Biochemist: The target is the bacterial phosphocarrier protein NPr.

Target sequence: MTISRTVLIANRRGLHARASAKFVTLATQQPVPVQVAKGGSTVTGTSIMGLMMLGAAKGDTITISAAGDNAESAVDAMCALVEAKFGEE

Starting minibinder sequence: SSPEDQIEDQKEAGKDLEKLLRDAEKRGDKILAEKFRAIIKELEADQKMFRKQFKEWKKRNGLQ

Co-folded model of the target and the binder:
């Protein structure tokens, strides 16, 4: 079963290198693979360069998805990180 | 965002990842440590390519 949620990018710098590294760090620790989409592009949640290439800026939305057991908890964790603005302004 | 800002941002990301790698190594979490090593290697390769492209761009545009 695929779980998918859309989340707003609210930190000033969006998915810049350091924010993407924090995302990848958490995604790497999830029990299922996580994917991230913006527009027509989808990337694995464990690729810093893939995340940066989405070009997600403040005010954009991204879609976070996962499948299988624990998909909901993985997507919830990733969304919470984004909603917390990666711990930055 | 300037190319210099992107270089600094990538350096900061690298420092954060190196710390996480060291922490995983201290805990004996070999699987997580290997995953962070792979991520760091990818970031380093991309940084090297970005710096090379920026250096060539500056040369073409009369900058040093």
């Amino acid at each position: 079963m695929t779980i998918s949620r859309t989340v707003l990018i609210a930190n000033r710098r969006g998915l810049h290198a350091r924010a993407s590294a924090k995302f990848v760090t958490l995604a790497t620790q999830q029990p299922v693979p996580v994917q991230v989409a913006k527009g027509g592009s989808t990337v694995t949640g464990t690729s810093i360069m893939g995340l940066m290439m989405l070009g997600a800026a403040k005010g954009d939305t991204i879609t976070i998805s996962a499948a299988g057991d624990n998909a909901e908890s993985a997507v919830d964790a990733m969304c919470a990180l984004v909603e917390a603005k990666f711990g930055e302004e | 965002s300037s190319p210099e800002d992107q270089i600094e941002d990538q350096k900061e990301a690298g420092k954060d990842l190196e710390k996480l790698l060291r922490d995983a190594e201290k805990r004996g979490d070999k699987i997580l440590a290997e995953k962070f090593r792979a991520i760091i290697k990818e970031l380093e390769a991309d940084q090297k390519m970005f710096r090379k492209q920026f250096k060539e761009w500056k040369k073409r545009n009369g900058l040093q």

All structures and mutation effects discussed here are computed predictions, not measurements.

Is the binder mutation Ala13Glu likely to hurt the interaction?

Structural biologist: Yes, it is predicted to hurt badly. Ala13, on the binder's first helix, rests against the target's Ala17, and with glutamate there the binder cannot be placed reliably. The space probably suits only a small side chain. The starting design remains our template, the best so far.

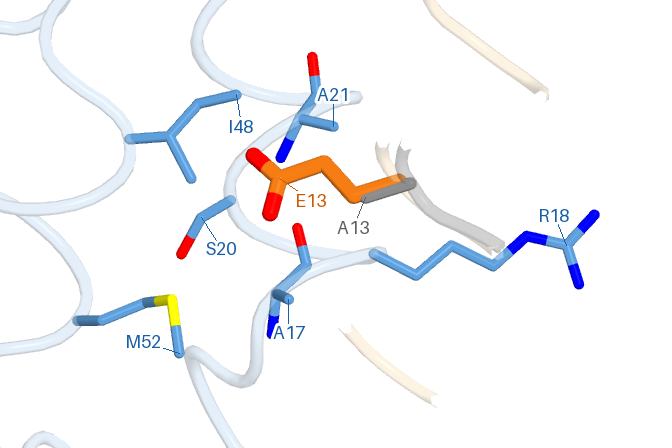
Ala13Glu overlaid on the template's pose near target Ala17, Arg18 and Ala21, with the old side chain gray, the new one orange and target residues blue. The close-ups each come from a single predicted structure, whose polar contacts are dashed; a bond that most other predictions lack is treated as absent in the text.

Biochemist: Does Ile39Thr make the association less stable?

Structural biologist: Yes, the modelled association is less stable, so the template stands. Ile39, on the second helix, lies against target Val24. Threonine trades that for a hydrogen bond to target Thr28, and several contacts shift elsewhere. The polar bond seems a poor substitute for hydrophobic packing.

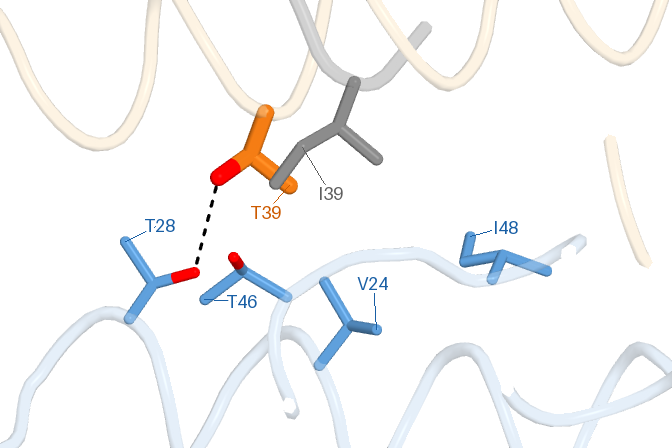
Ile39Thr beside target Val24, Thr28, Thr46 and Ile48.

Biochemist: Assume Glu12Leu is introduced. Is binding predicted to drop?

Structural biologist: No, it is predicted to rise. Glu12, on the first helix, only grazes target Arg18, whereas leucine settles against it. Arginine has a hydrocarbon stem as well as a charged tip, and covering it may be worth more than an acid that forms no salt bridge. Leu12 enters the template.

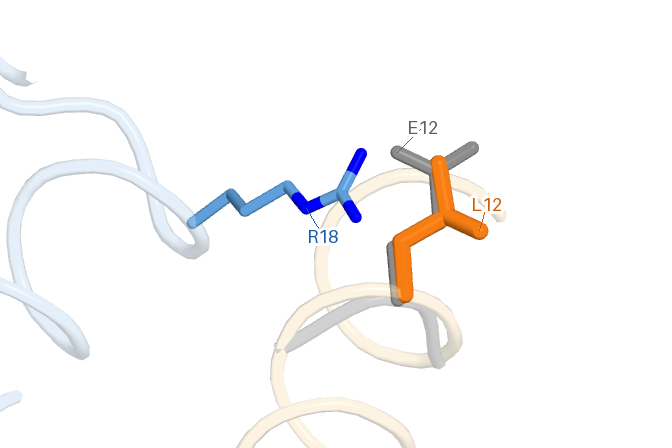
Glu12Leu next to target Arg18.

Biochemist: Does the Asp16Glu mutant hold onto the target as well as the template?

Structural biologist: No, its predicted hold is far weaker. Asp16, on the first helix, forms a salt bridge with target Arg18, while the mutant has no dependable bound arrangement. The charge is unchanged, so I suspect the extra methylene misplaces the carboxylate. Asp16 stays.

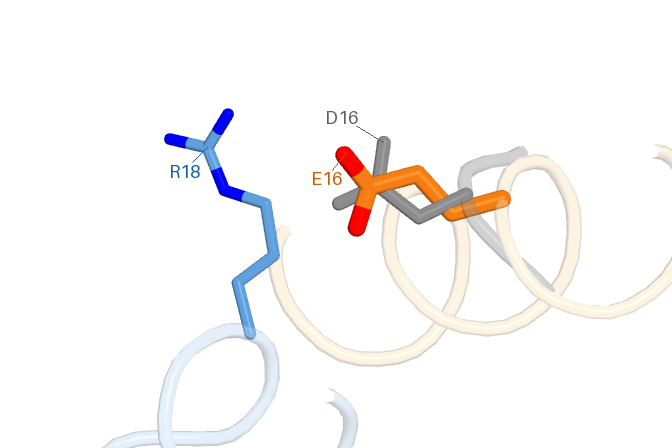
Asp16Glu next to target Arg18.

Biochemist: Were the binder to carry Asp9Ser and Ile39Val, how would it fare?

Structural biologist: It is expected to do worse, and neither is kept. Asp9, on the first helix, forms a salt bridge with target Arg13 and hydrogen bonds to target His16 and the backbone of Ala17 and Arg18. Serine keeps the hydrogen bonds but loses the bridge and the packing against Ala17. Val39 still touches target Val24 and Ile48, which points toward position 9, though the two effects aren't separated.

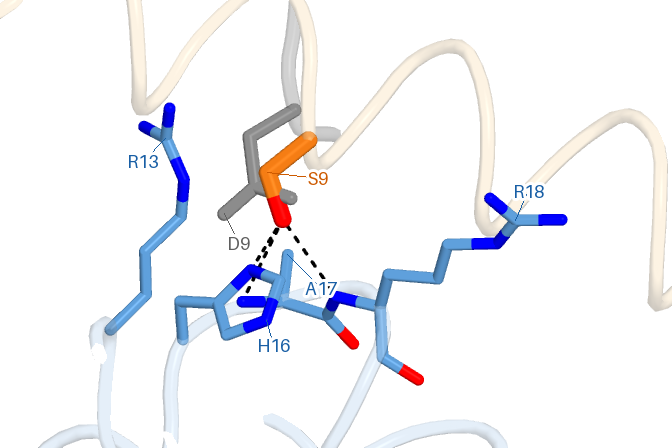
Asp9Ser among target Arg13, His16, Ala17 and Arg18.

Biochemist: Is Asp9Arg likely to harm the interaction?

Structural biologist: Yes, the predicted harm is severe, and the template is unchanged. No convincing complex emerges. An acid paired with target Arg13 becomes a long, positive side chain, so repulsion and crowding are both plausible.

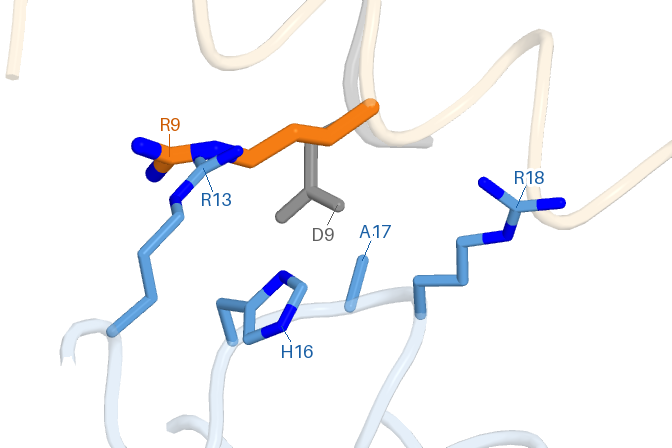
Asp9Arg overlaid on the template's pose, with target Arg13, His16, Ala17 and Arg18.

Biochemist: Does Leu17Phe destabilize the association?

Structural biologist: Yes, computed stability falls sharply. Leu17, on the first helix, sits against target Ala21, and with phenylalanine the binder's placement becomes uncertain. The rigid ring is probably too bulky for this spot on the target's helix. Leucine stays.

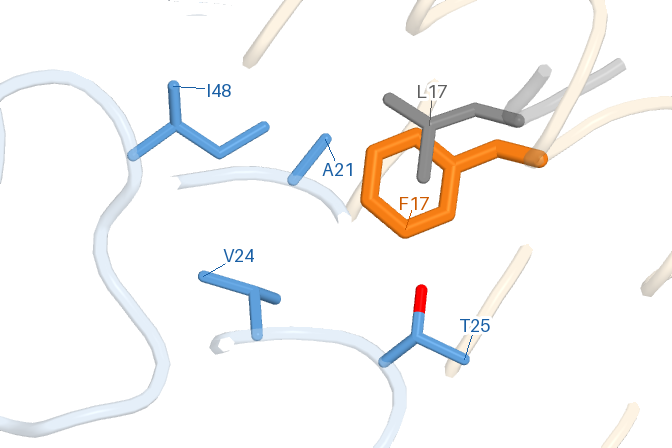
Leu17Phe near target Ala21, Val24, Thr25 and Ile48.

Biochemist: Suppose the mutation is Leu12Phe. Does predicted binding drop?

Structural biologist: Yes, it is predicted to drop, so Leu12 remains. Both side chains lean on target Arg18, and the contacts don't explain the difference. A larger hydrophobic group is not automatically an advantage.

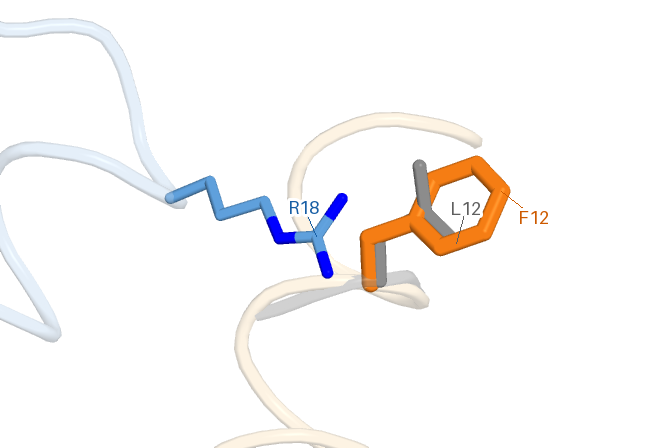
Leu12Phe alongside target Arg18.

Biochemist: With Leu20Ile and Phe54Tyr together, does the binder hold on as well as before?

Structural biologist: Yes, and far better in the prediction. On the first helix, Ile20 meets target Thr25 just as leucine does. On the second, position 54 has no consistent target contact with either ring. Binder Lys35 gains a contact with target Thr28, perhaps through a subtle repositioning, but that hardly explains so large a gain. Both mutations join the template, and neither can take the credit alone.

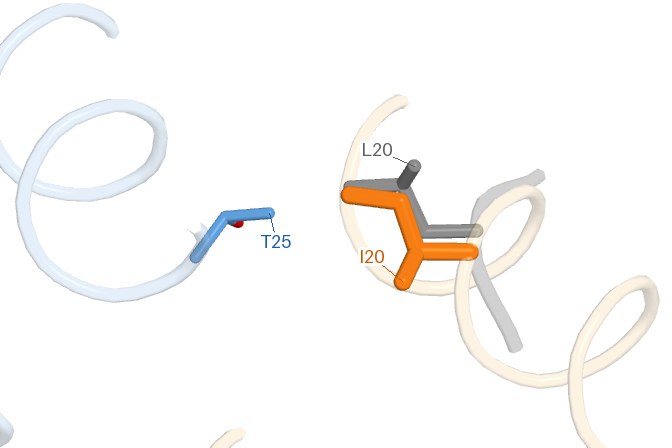
Leu20Ile beside target Thr25.

Biochemist: How would a mutant carrying Leu17Asn and Asp46Phe compare with the template?

Structural biologist: It is predicted to be on par. Asn17 only brushes target Ala21 and Ile48, giving up leucine's packing on Ala21. On the second helix, Asp46 touches only target Met49, whereas phenylalanine also reaches Met52 and Met53. A loss at one site may offset a gain at the other. Neither mutation is carried forward.

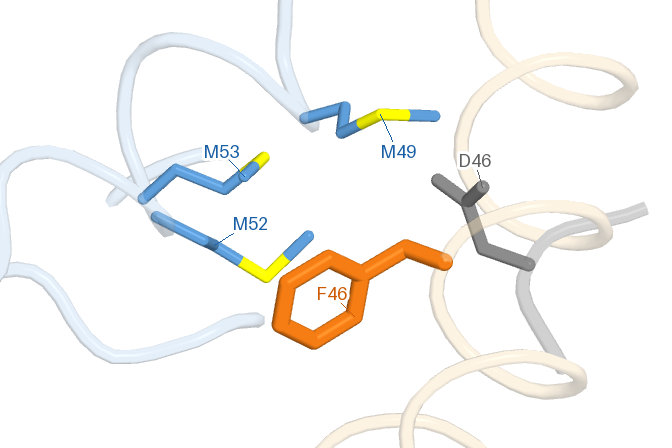
Asp46Phe with target Met49, Met52 and Met53.

Biochemist: Would Asp9Asn be likely to hurt the interaction?

Structural biologist: Yes, it is expected to hurt greatly, so Asp9 stays. Asparagine is nearly the same shape and retains the hydrogen bonds to target His16 and the backbone of Ala17 and Arg18. It loses the salt bridge and packing with target Arg13, which suggests that the negative charge matters a great deal.

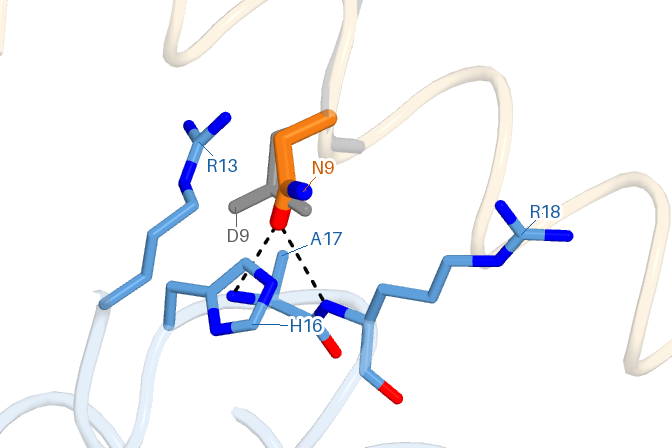
Asp9Asn among target Arg13, His16, Ala17 and Arg18.

Biochemist: Do Ala13Asn and Asp46Val make the complex less stable?

Structural biologist: Yes, much less stable as modelled, and both are set aside. Val46 touches target Met49, as aspartate does. Asn13 replaces alanine's simple packing with hydrogen bonds to the target's Ala17 backbone and Arg18, and it also reaches target Ala21. Meanwhile, binder Asp9 loses its contacts with target His16 and its packing on Arg13. The larger residue at 13 may disturb that network, although its effect isn't isolated.

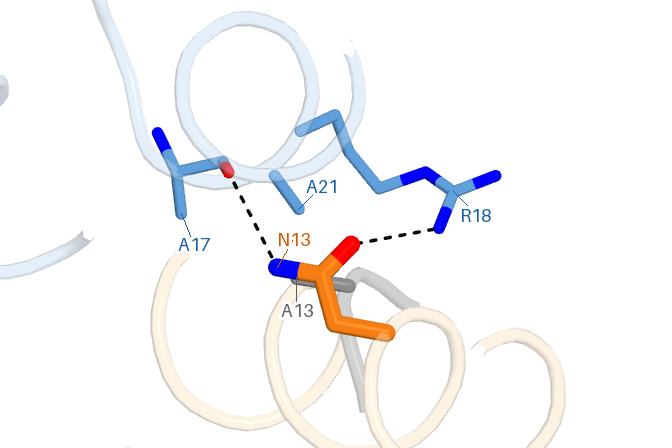
Ala13Asn near target Ala17, Arg18 and Ala21.

Biochemist: Assume Gln10Leu and Phe36Asn are introduced. Is binding expected to fall?

Structural biologist: Yes, it is expected to fall. On the first helix, Gln10 scarcely reaches target Ala17, while leucine contacts Ala17, Met49 and Met52. On the second, however, Phe36 covers target Thr25 and Thr28, and asparagine merely skims Thr25. Binder Asp9 also loses some contacts. Those losses may outweigh the new packing, and the template stands.

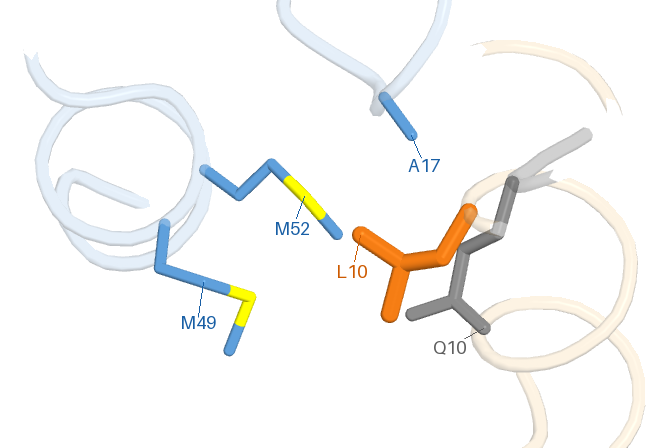
Gln10Leu with target Ala17, Met49 and Met52.

Biochemist: Does a mutant with Asp9Glu and Gln10Tyr grip the target equally well?

Structural biologist: No, its computed grip is far weaker, so neither is kept. Tyr10 adds packing against target Ala17 and Met52. Glu9 preserves the links to target Arg13 and His16 but loses the backbone hydrogen bonds to Ala17 and Arg18. Position 9 probably needs aspartate's length as well as its charge, though the tyrosine could share the blame.

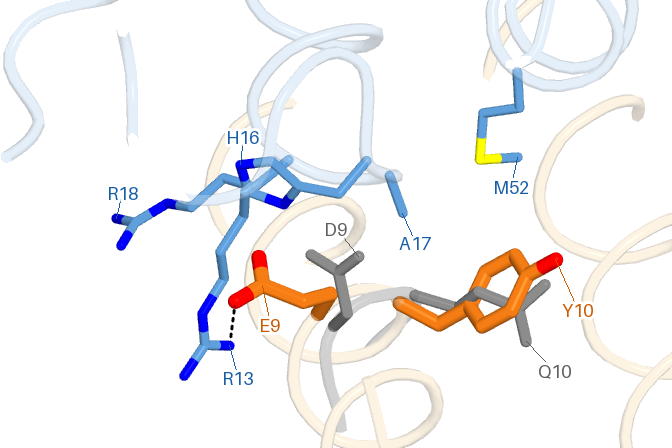
Asp9Glu and Gln10Tyr with target Arg13, His16, Ala17, Arg18 and Met52.

Biochemist: Were the binder to carry Leu12Val, how would it fare?

Structural biologist: Far worse than the template, according to the prediction. Valine still touches target Arg18, while binder Asp9 loses its packing against target Arg13. Valine's branching near the backbone suits a helix less well, which may contribute, but the contacts don't account for the size of the drop. Leu12 stays.

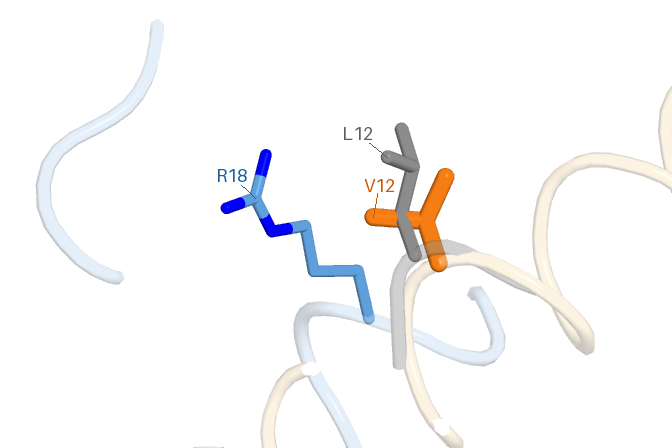
Leu12Val alongside target Arg18.

Biochemist: Are Ser1Arg and Ile20Ser likely to hurt the interaction?

Structural biologist: No, the predicted interaction stays about the same. Ser1, in the binder's terminal loop, hardly meets target Arg13, whereas arginine lies against it and brings like charges close. Ser20 gives up most of isoleucine's contact with target Thr25. Either the effects cancel or neither matters much, so isoleucine may not be essential at 20. The template is unchanged.

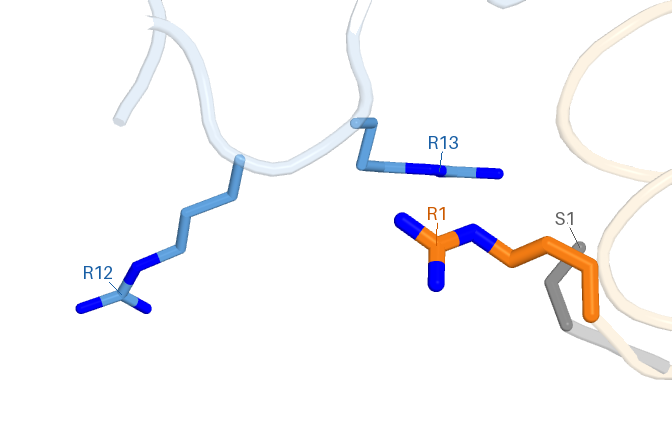
Ser1Arg near target Arg12 and Arg13.

Biochemist: Does Asp46Tyr make the association less stable?

Structural biologist: No, the modelled association becomes more stable. Where aspartate touches only target Met49, tyrosine spreads across Met49, Met52 and Met53. Flexible, sulfur-containing methionines pack well around aromatic rings, which probably explains the gain. Binder Gln10 also gains contact with target Ala17, and binder Glu42 with target Ser47 and the Met49 backbone. Tyr46 joins the template.

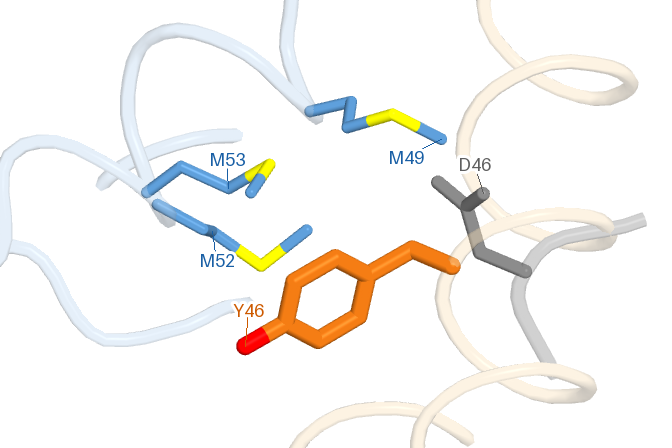
Asp46Tyr with target Met49, Met52 and Met53.

Biochemist: Suppose Leu12Ser is introduced. Is binding predicted to drop?

Structural biologist: No, it is predicted to stay about level. Serine replaces leucine's packing against target Arg18 with a hydrogen bond to the same residue, apparently a comparable way to engage it. The template keeps leucine.

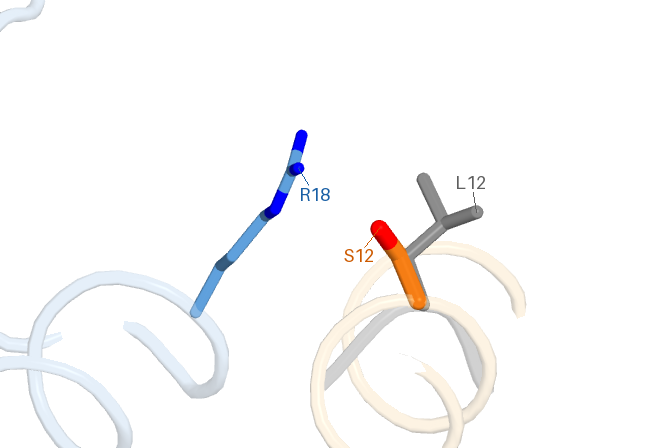
Leu12Ser alongside target Arg18.

Biochemist: Which design is best overall?

Structural biologist: The one carrying Glu12Leu, Leu20Ile, Asp46Tyr and Phe54Tyr. It has a confidently modelled interface and is predicted to bind far better than the starting design.

Its sequence is: SSPEDQIEDQKLAGKDLEKILRDAEKRGDKILAEKFRAIIKELEAYQKMFRKQYKEWKKRNGLQ

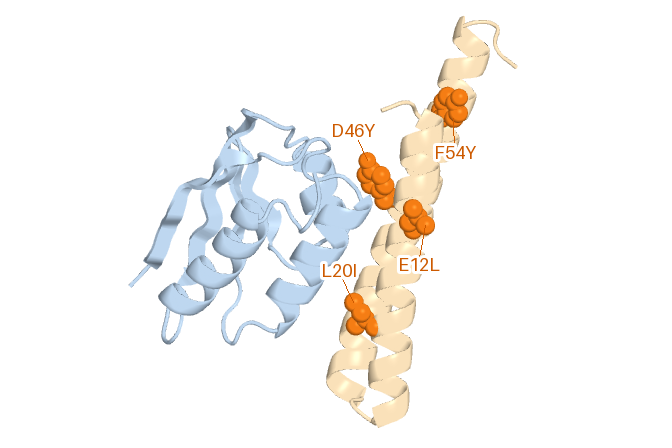
The whole final complex, with the target pale blue, the binder pale orange and side chains that differ from the start as orange spheres.

Biochemist: What does this target want from a binder?

Structural biologist: The predictions favor two precisely placed aspartates on the first helix. Asp9 ties together the target's Arg13, His16 and the backbone of Ala17 and Arg18, while Asp16 pairs with target Arg18. Between them, binder position 13 does best as a small alanine. Position 12 can engage target Arg18 through leucine or serine, whereas glutamate, phenylalanine and especially valine fare worse than leucine.

Elsewhere they favor hydrophobic packing: binder Leu17 on target Ala21, Phe36 on target Thr25 and Thr28, Ile39 on target Val24 and Ile48, and an aromatic ring at 46 over the target's methionines. Ile20 and Tyr54 are favored as a pair, with their separate roles unresolved.

They argue against removing or reversing the charge at 9, lengthening either aspartate, adding bulk at 13 or 17, and making 39, or probably 36, polar. New contacts seem a poor trade when they come at the expense of the network around binder Asp9.